# Tuning a minibinder against an ABM domain-containing protein

The target, an ABM domain-containing protein: MAKYALYAELKPKPGKEAEIEAFLKQGAEMAKDEKGTVTWYGFKEDNGTYGVFDTFDDEAGRDAHLNGEIAKALFAVADEYFSEAPKIHKIALLAEKL

The starting binder, 93 residues long: SKAKKKRQLIFIFNLVLAIARNFLKLLRKAEKEGDTSPEMQKLVERKARALRNAVGFVSELLEKYDDPDLRELLRQIKKTYRKVQAIVRRMRQ

The site is mostly helical. Target residues Phe23, Met30, Ala73, Ala76 and Val77 offer a nonpolar surface, accompanied by the acidic Asp33, Glu69, Asp79 and Glu80 and several lysines. The binder meets it with its first two helices and the loop that follows them.

All structures and binding outcomes here are computed rather than measured. Each variant is built from, and compared with, the best design so far, initially the starting binder.

## 1. Ala50Met/Glu60Asp/Tyr65Val

Q: How does predicted binding shift, if at all, with Ala50Met/Glu60Asp/Tyr65Val?

A: It shifts sharply downward. Beforehand, binder Ala50 and Glu60 graze target Asp79 and Lys72, respectively, and binder Tyr65 hydrogen-bonds to target Glu69. The variant cannot be placed reliably. Valine cannot form that bond and methionine may crowd the interface, but their effects cannot be separated.

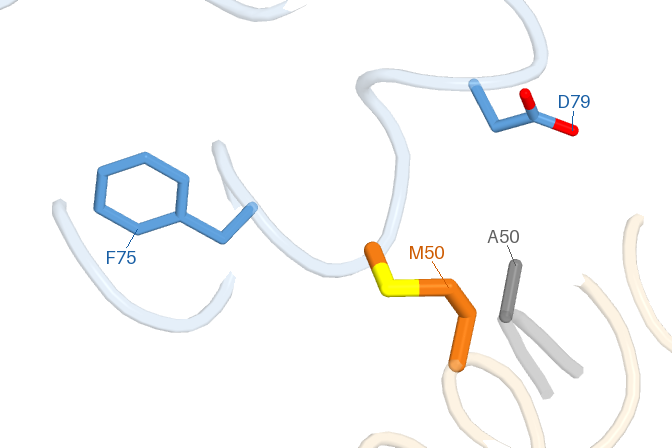
Ala50Met near target Phe75 and Asp79, with the old side chain gray, the new one orange and target residues blue. Each close-up shows one of several predicted models, with close polar atoms joined by dashes; the discussion ignores those that don't recur across predictions.

## 2. Arg46His/Glu60Ser

Q: Should I expect Arg46His/Glu60Ser to leave binding intact, or change it?

A: Expect a change for the worse. Arg46, on the binder's second helix, starts with a salt bridge to target Asp79. The new contacts are uncertain, but a shorter, mostly neutral histidine probably cannot replace it. Serine also removes a negative charge near target Lys72.

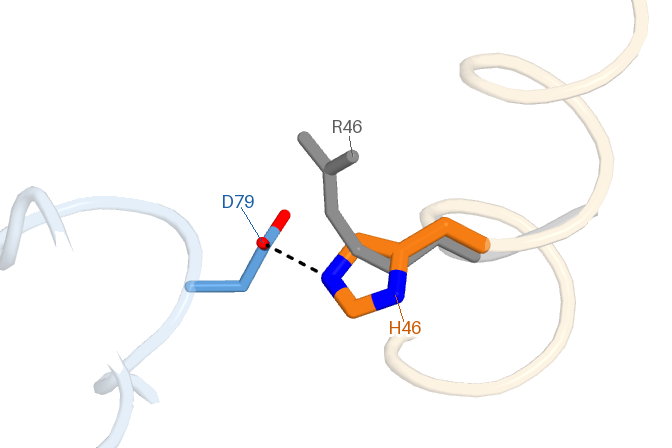
Arg46His beside target Asp79.

## 3. Leu15Phe/Asn22Tyr/Tyr65His

Q: What is the predicted verdict on Leu15Phe/Asn22Tyr/Tyr65His: tighter, looser or the same binding?

A: Much looser. In the starting binder, Leu15 rests against target Phe23 and Val77, while Asn22 and Tyr65 hydrogen-bond to target Glu80 and Glu69. No trustworthy arrangement emerges afterward. Two new rings on the first helix may be too bulky.

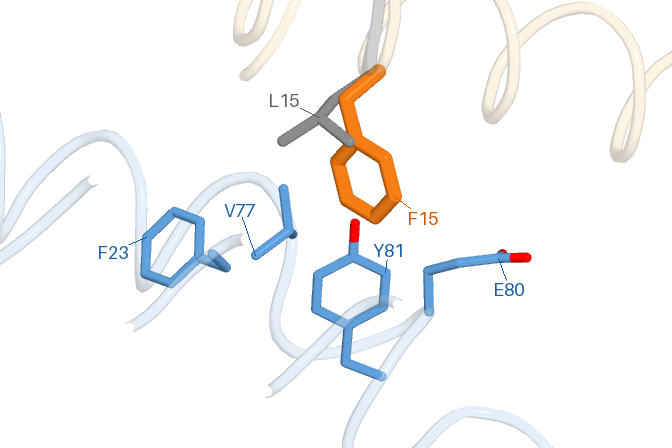
Leu15Phe overlaid on the earlier design's pose, with target Phe23, Val77, Glu80 and Tyr81.

## 4. Ile19Phe/Lys47His/Tyr65Arg

Q: What is the expected binding outcome of Ile19Phe/Lys47His/Tyr65Arg?

A: Probably about unchanged. Binder Phe19 covers target Val77 and Glu80, as isoleucine does. Binder His47 touches target Asp79, giving up a salt bridge there but also a like-charge encounter with target Lys13. Binder Arg65 loses tyrosine's hydrogen bond to target Glu69.

Elsewhere, binder Lys4 gains a salt bridge to target Asp33, and binder Ile12 leaves target Met30. Gains and losses may cancel, and the swaps are not kept.

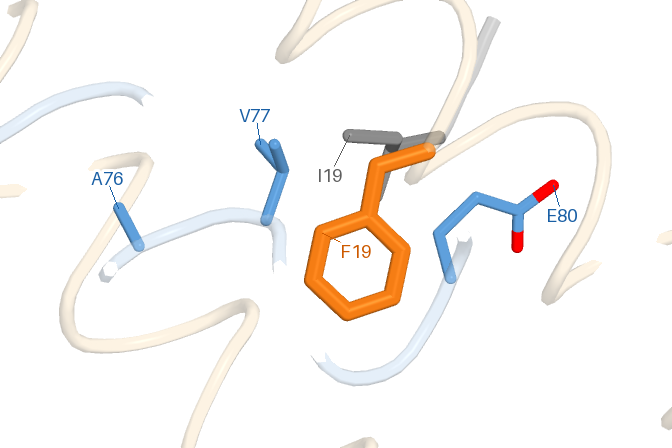
Ile19Phe with target Ala76, Val77 and Glu80.

## 5. Arg46Asn/Phe57Ile

Q: Does modelled binding shift with Arg46Asn/Phe57Ile?

A: It shifts downward. Phe57, on the binder's second helix, originally lies against target Lys72 and Ala73. The variant's placement is unclear, but isoleucine may cover less of that surface, and asparagine lacks the charge that pairs binder Arg46 with target Asp79.

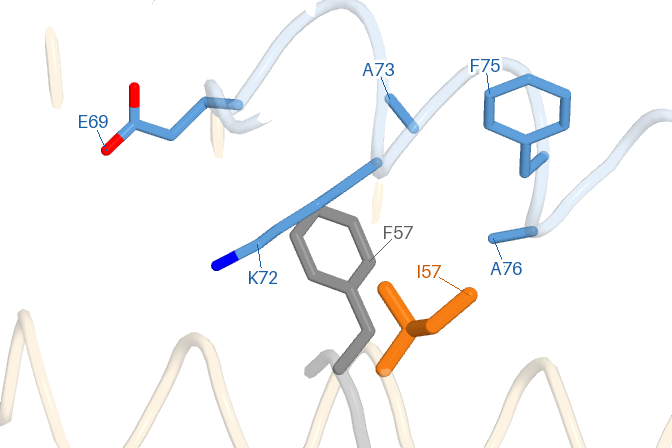
Phe57Ile among target Glu69, Lys72, Ala73, Phe75 and Ala76.

## 6. Lys47Leu/Glu60Asn

Q: Is Lys47Leu/Glu60Asn predicted to preserve binding, or alter it?

A: Alter it, much for the worse. Binder Lys47 initially pairs with target Asp79, and binder Glu60 brushes target Lys72. Both swaps remove a charge, and the complex is no longer modelled with confidence. The lost attractions may outweigh any relief from repulsion by target Lys13.

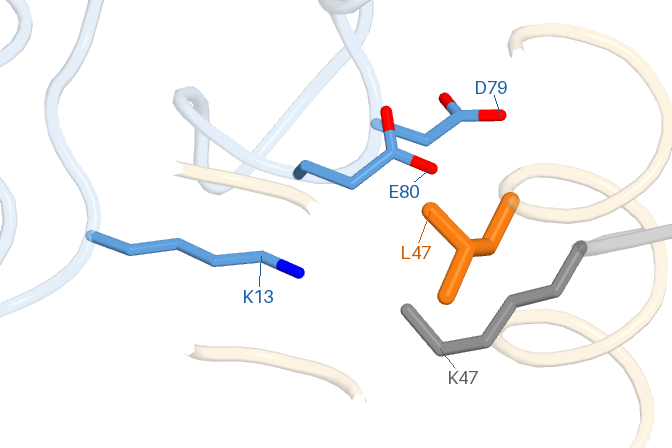
Lys47Leu with target Lys13, Asp79 and Glu80.

## 7. Leu15Phe/Ala54Leu

Q: Is computed binding tighter, looser or the same with Leu15Phe/Ala54Leu?

A: Far looser. Binder Leu15 already meets target Phe23 and Val77, and binder Ala54 just reaches target Ala76. Enlarging both may hold the helices away from the target, though there is no dependable structure to confirm this.

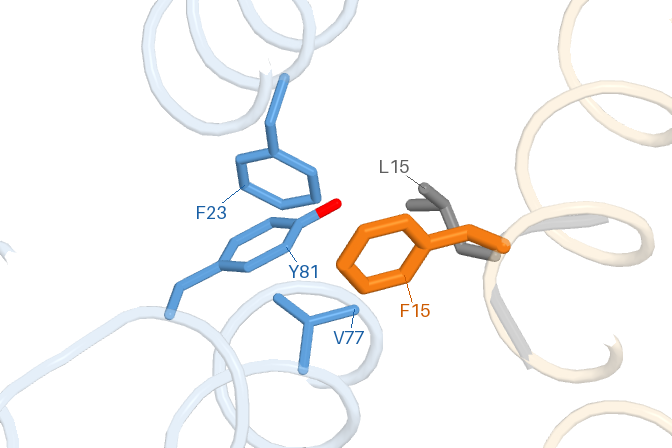
Leu15Phe superimposed on the earlier design's pose, with target Phe23, Val77 and Tyr81.

## 8. Lys5Arg/Phe11Ile/Asn22Arg

Q: What binding outcome is predicted for Lys5Arg/Phe11Ile/Asn22Arg?

A: Probably greatly diminished binding. Along the binder's first helix, Lys5 originally pairs with target Glu69, Phe11 lies over target Phe23 and Gln26, and Asn22 hydrogen-bonds to target Glu80. Where their replacements sit is unresolved. Arginine could suit those acids, so the lost aromatic ring is a plausible but unproven cause.

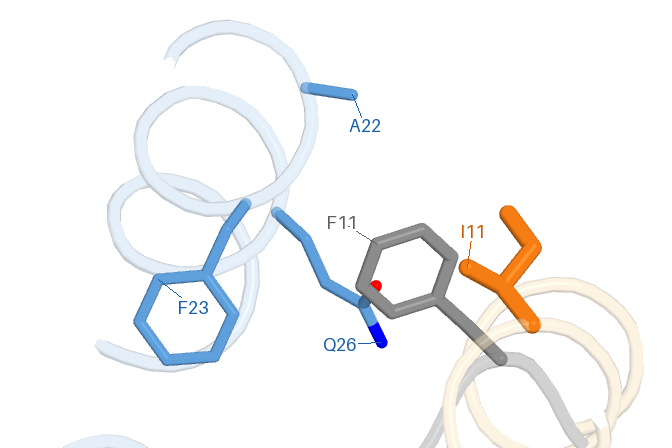
Phe11Ile beside target Ala22, Phe23 and Gln26.

## 9. Lys5His/Phe11Val/Ile19Pro

Q: Which way, if any, does Lys5His/Phe11Val/Ile19Pro move predicted binding?

A: Downward. The binder finds no convincing position, so the reasons are inferred. Histidine may weaken the pairing with target Glu69, and valine offers less surface to target Phe23. Proline, which lacks a backbone amide hydrogen, may distort the first helix opposite target Val77. The starting binder remains the best design so far.

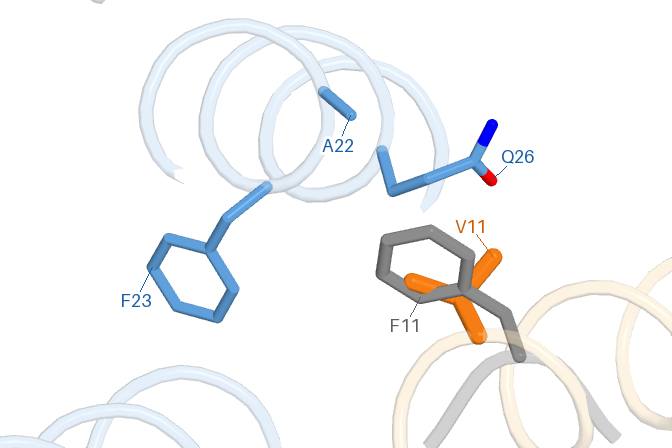
Phe11Val beside target Ala22, Phe23 and Gln26.

## 10. Val16Ile/Ala50Ser

Q: Should I expect binding to hold steady or change with Val16Ile/Ala50Ser?

A: Expect a change for the better. Binder Val16 has no lasting target contact, whereas the larger isoleucine just reaches target Ala76 and Val77. Binder Ser50 keeps alanine's light touch on target Asp79 and adds one on Ala76. These small extensions may improve the fit without crowding it. Both swaps carry forward.

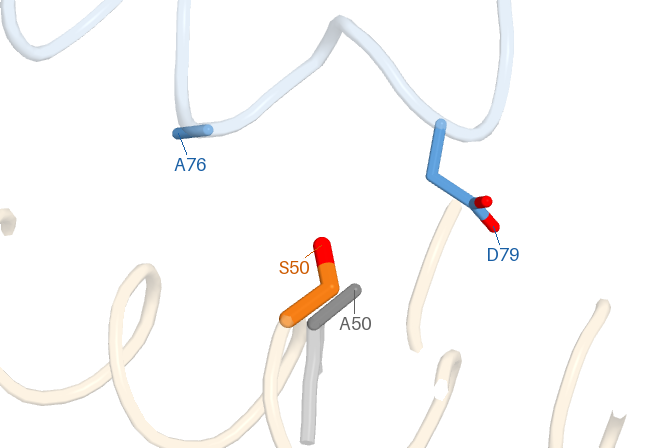
Ala50Ser with target Ala76 and Asp79.

## 11. Lys4Arg/Ala18Gly

Q: Tighter, looser or the same: what is the prediction for Lys4Arg/Ala18Gly?

A: Tighter. Near the start of the binder's first helix, Lys4 only skims target Glu29 and Lys32, while Arg4 forms a salt bridge with target Asp33. Binder Gln8 also gains a hydrogen bond to the backbone of target Glu29. These links may explain the gain, though an indirect effect of binder position 18, which has no steady contact before or after, remains possible. Both swaps are kept.

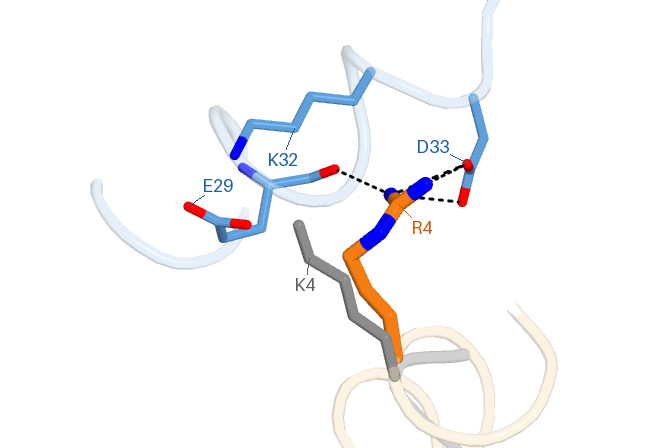
Lys4Arg near target Glu29, Lys32 and Asp33.

## 12. Phe11Gln/Tyr65Lys

Q: What is Phe11Gln/Tyr65Lys expected to do to binding?

A: Probably diminish it severely. In the best design so far, Phe11 covers target Ala22, Phe23 and Gln26, and Tyr65 both leans on and hydrogen-bonds to target Glu69. The variant yields no reliable complex. Polar glutamine probably suits the first patch poorly, and lysine may not replace tyrosine's ring despite its complementary charge.

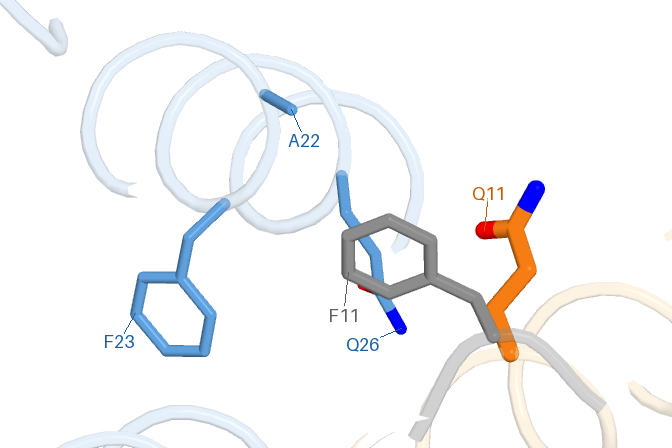
Phe11Gln with target Ala22, Phe23 and Gln26.

## 13. Ile19Gln/Glu72Lys

Q: How does computed binding respond to Ile19Gln/Glu72Lys?

A: It shifts downward. Binder Ile19 sits snugly against target Val77 and Glu80, whereas glutamine only grazes them and Ala76. Binder position 72, on the third helix, stays out of steady contact. Poorer nonpolar packing may outweigh gains elsewhere, such as binder Ile12 meeting target Met30 and Ala73.

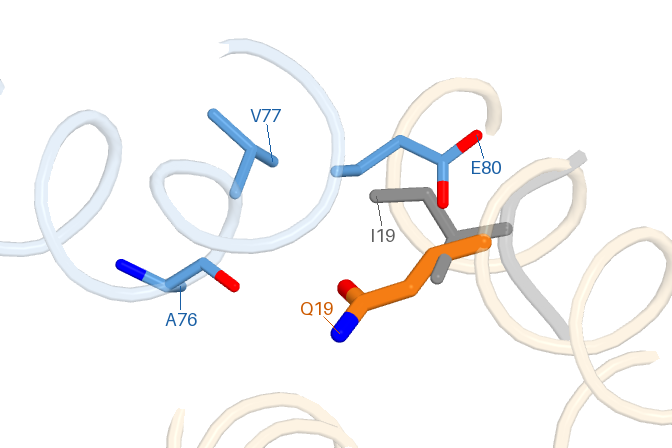
Ile19Gln near target Ala76, Val77 and Glu80.

## 14. Ile19Arg/Lys47Gly

Q: Does Ile19Arg/Lys47Gly leave predicted binding intact, or change it?

A: It changes for the worse. Binder Arg19 trades packing against target Val77 and Glu80 for a hydrogen bond to the backbone of target Ala76. Glycine removes binder Lys47's salt bridges to target Asp79 and Glu80, and binder Lys64 loses its bridge to target Glu69. Either swap could be responsible.

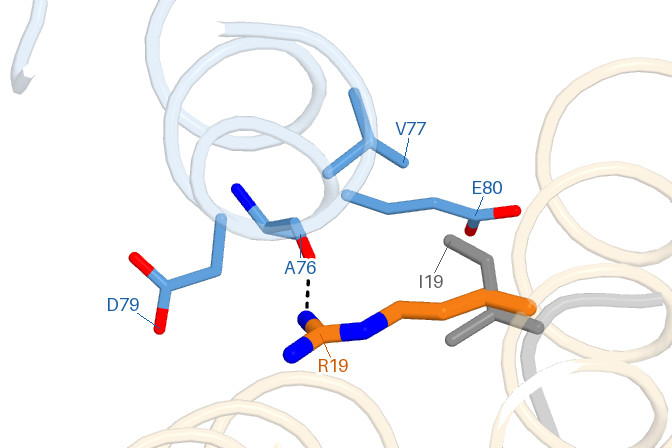
Ile19Arg with target Ala76, Val77, Asp79 and Glu80.

## 15. Arg4Lys/Leu15Ala/Leu27Ala

Q: What is the modelled verdict on Arg4Lys/Leu15Ala/Leu27Ala: tighter, looser or the same?

A: Much tighter. Binder Lys4 retains the salt bridge to target Asp33, and binder position 27 has no steady contact either way. Binder Ala15 gives up leucine's packing against target Phe23 and Val77, only brushing Val77 and Tyr81.

Meanwhile, binder Ile12 settles onto target Met30 and Ala73, and binder Ile16 onto target Ala76, although binder Gln8 loses its hydrogen bonds to target Glu29 and Asp33. A smaller residue 15 may let the first helix seat better, which fits the setbacks with Leu15Phe, but no variant isolates it. All three swaps carry forward.

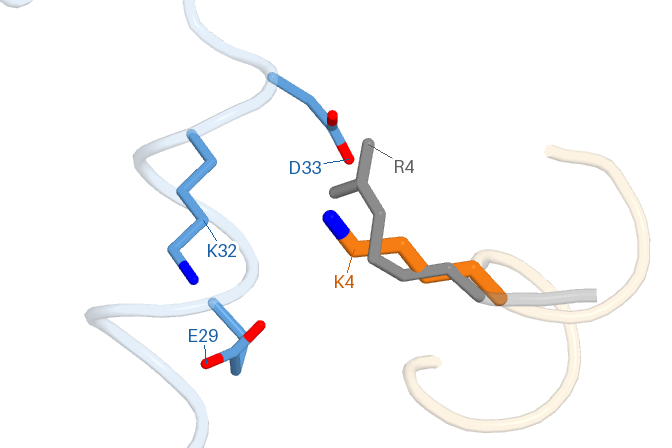
Arg4Lys near target Glu29, Lys32 and Asp33.

## 16. Lys5His/Lys47His

Q: What binding outcome should I expect from Lys5His/Lys47His?

A: Predicted binding is greatly diminished. Binder Lys5's salt bridge to target Glu69 and binder Lys47's bridges to target Asp79 and Glu80 give way to glancing contacts. Mostly uncharged histidines probably serve these acids poorly. Lys47His is tolerated in variant 4, so position 5 or the surrounding sequence may make the difference.

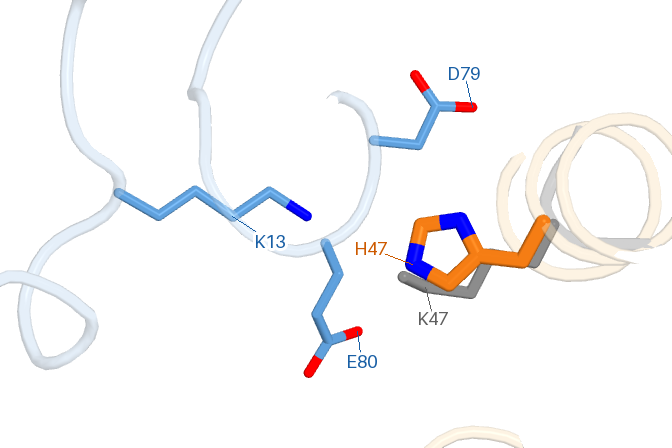
Lys47His with target Lys13, Asp79 and Glu80.

## 17. Thr36Asn/Gln41Glu

Q: How does predicted binding shift, if at all, with Thr36Asn/Gln41Glu?

A: It doesn't shift appreciably. Binder positions 36, in a loop, and 41, on the second helix, make no lasting contact with the target before or after, which probably explains the lack of effect. Neither swap is kept.

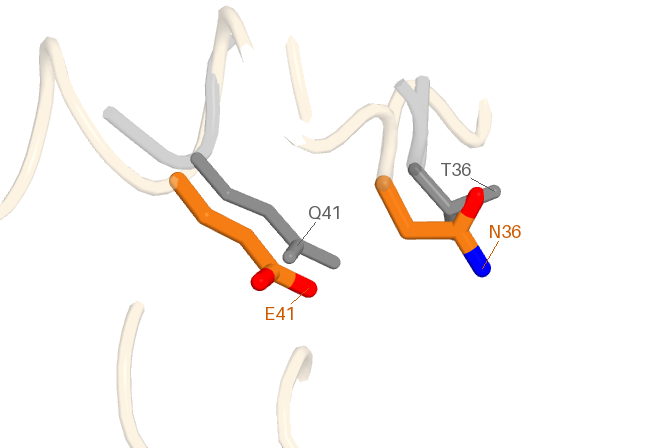
Thr36Asn/Gln41Glu, with no target residue near enough to draw.

## What this target wants from a binder

The best design overall is variant 15, predicted to bind far better than the start and with a confidently modelled interface. It carries Leu15Ala/Val16Ile/Ala18Gly/Leu27Ala/Ala50Ser, with position 4 back to lysine.

Its sequence: SKAKKKRQLIFIFNAILGIARNFLKLARKAEKEGDTSPEMQKLVERKARSLRNAVGFVSELLEKYDDPDLRELLRQIKKTYRKVQAIVRRMRQ

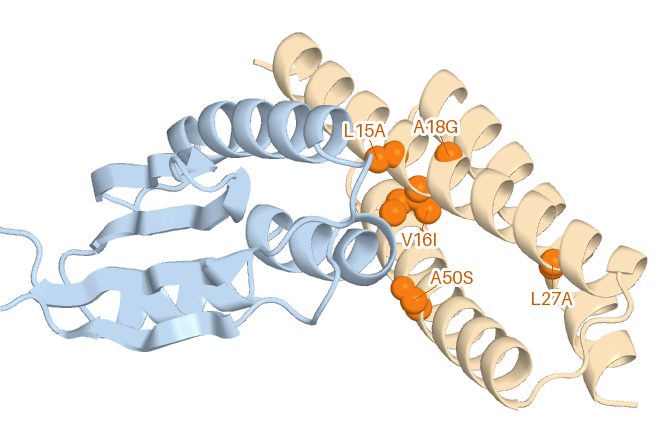
The final complex, with the target pale blue, the binder pale orange and side chains that differ from the start as orange spheres.

The predictions favor a nonpolar center. On the binder's first helix, that means aromatic Phe11 against target Phe23, and hydrophobic Ile12, Ile16 and Ile19 across target Met30, Ala73, Ala76 and Val77. The second helix adds the ring of Phe57 over target Lys72, Ala73 and Ala76. Small side chains appear to suit binder positions 15, 50 and 54.

Around that center, they favor positive charges facing the target's acids: binder Lys4 at target Asp33, binder Lys5 and Lys64 at target Glu69, and binder Arg46 and Lys47 at the target's Asp79 and Glu80 patch. Binder Asn22 and Tyr65 supply hydrogen bonds to target Glu80 and Glu69, respectively.

The predictions argue against adding bulk at the small positions, removing the binder's rings at 11 or 57, placing proline or a polar residue at 19, and neutralizing the salt-bridging side chains. Because every variant combines swaps, each of these preferences is an inference.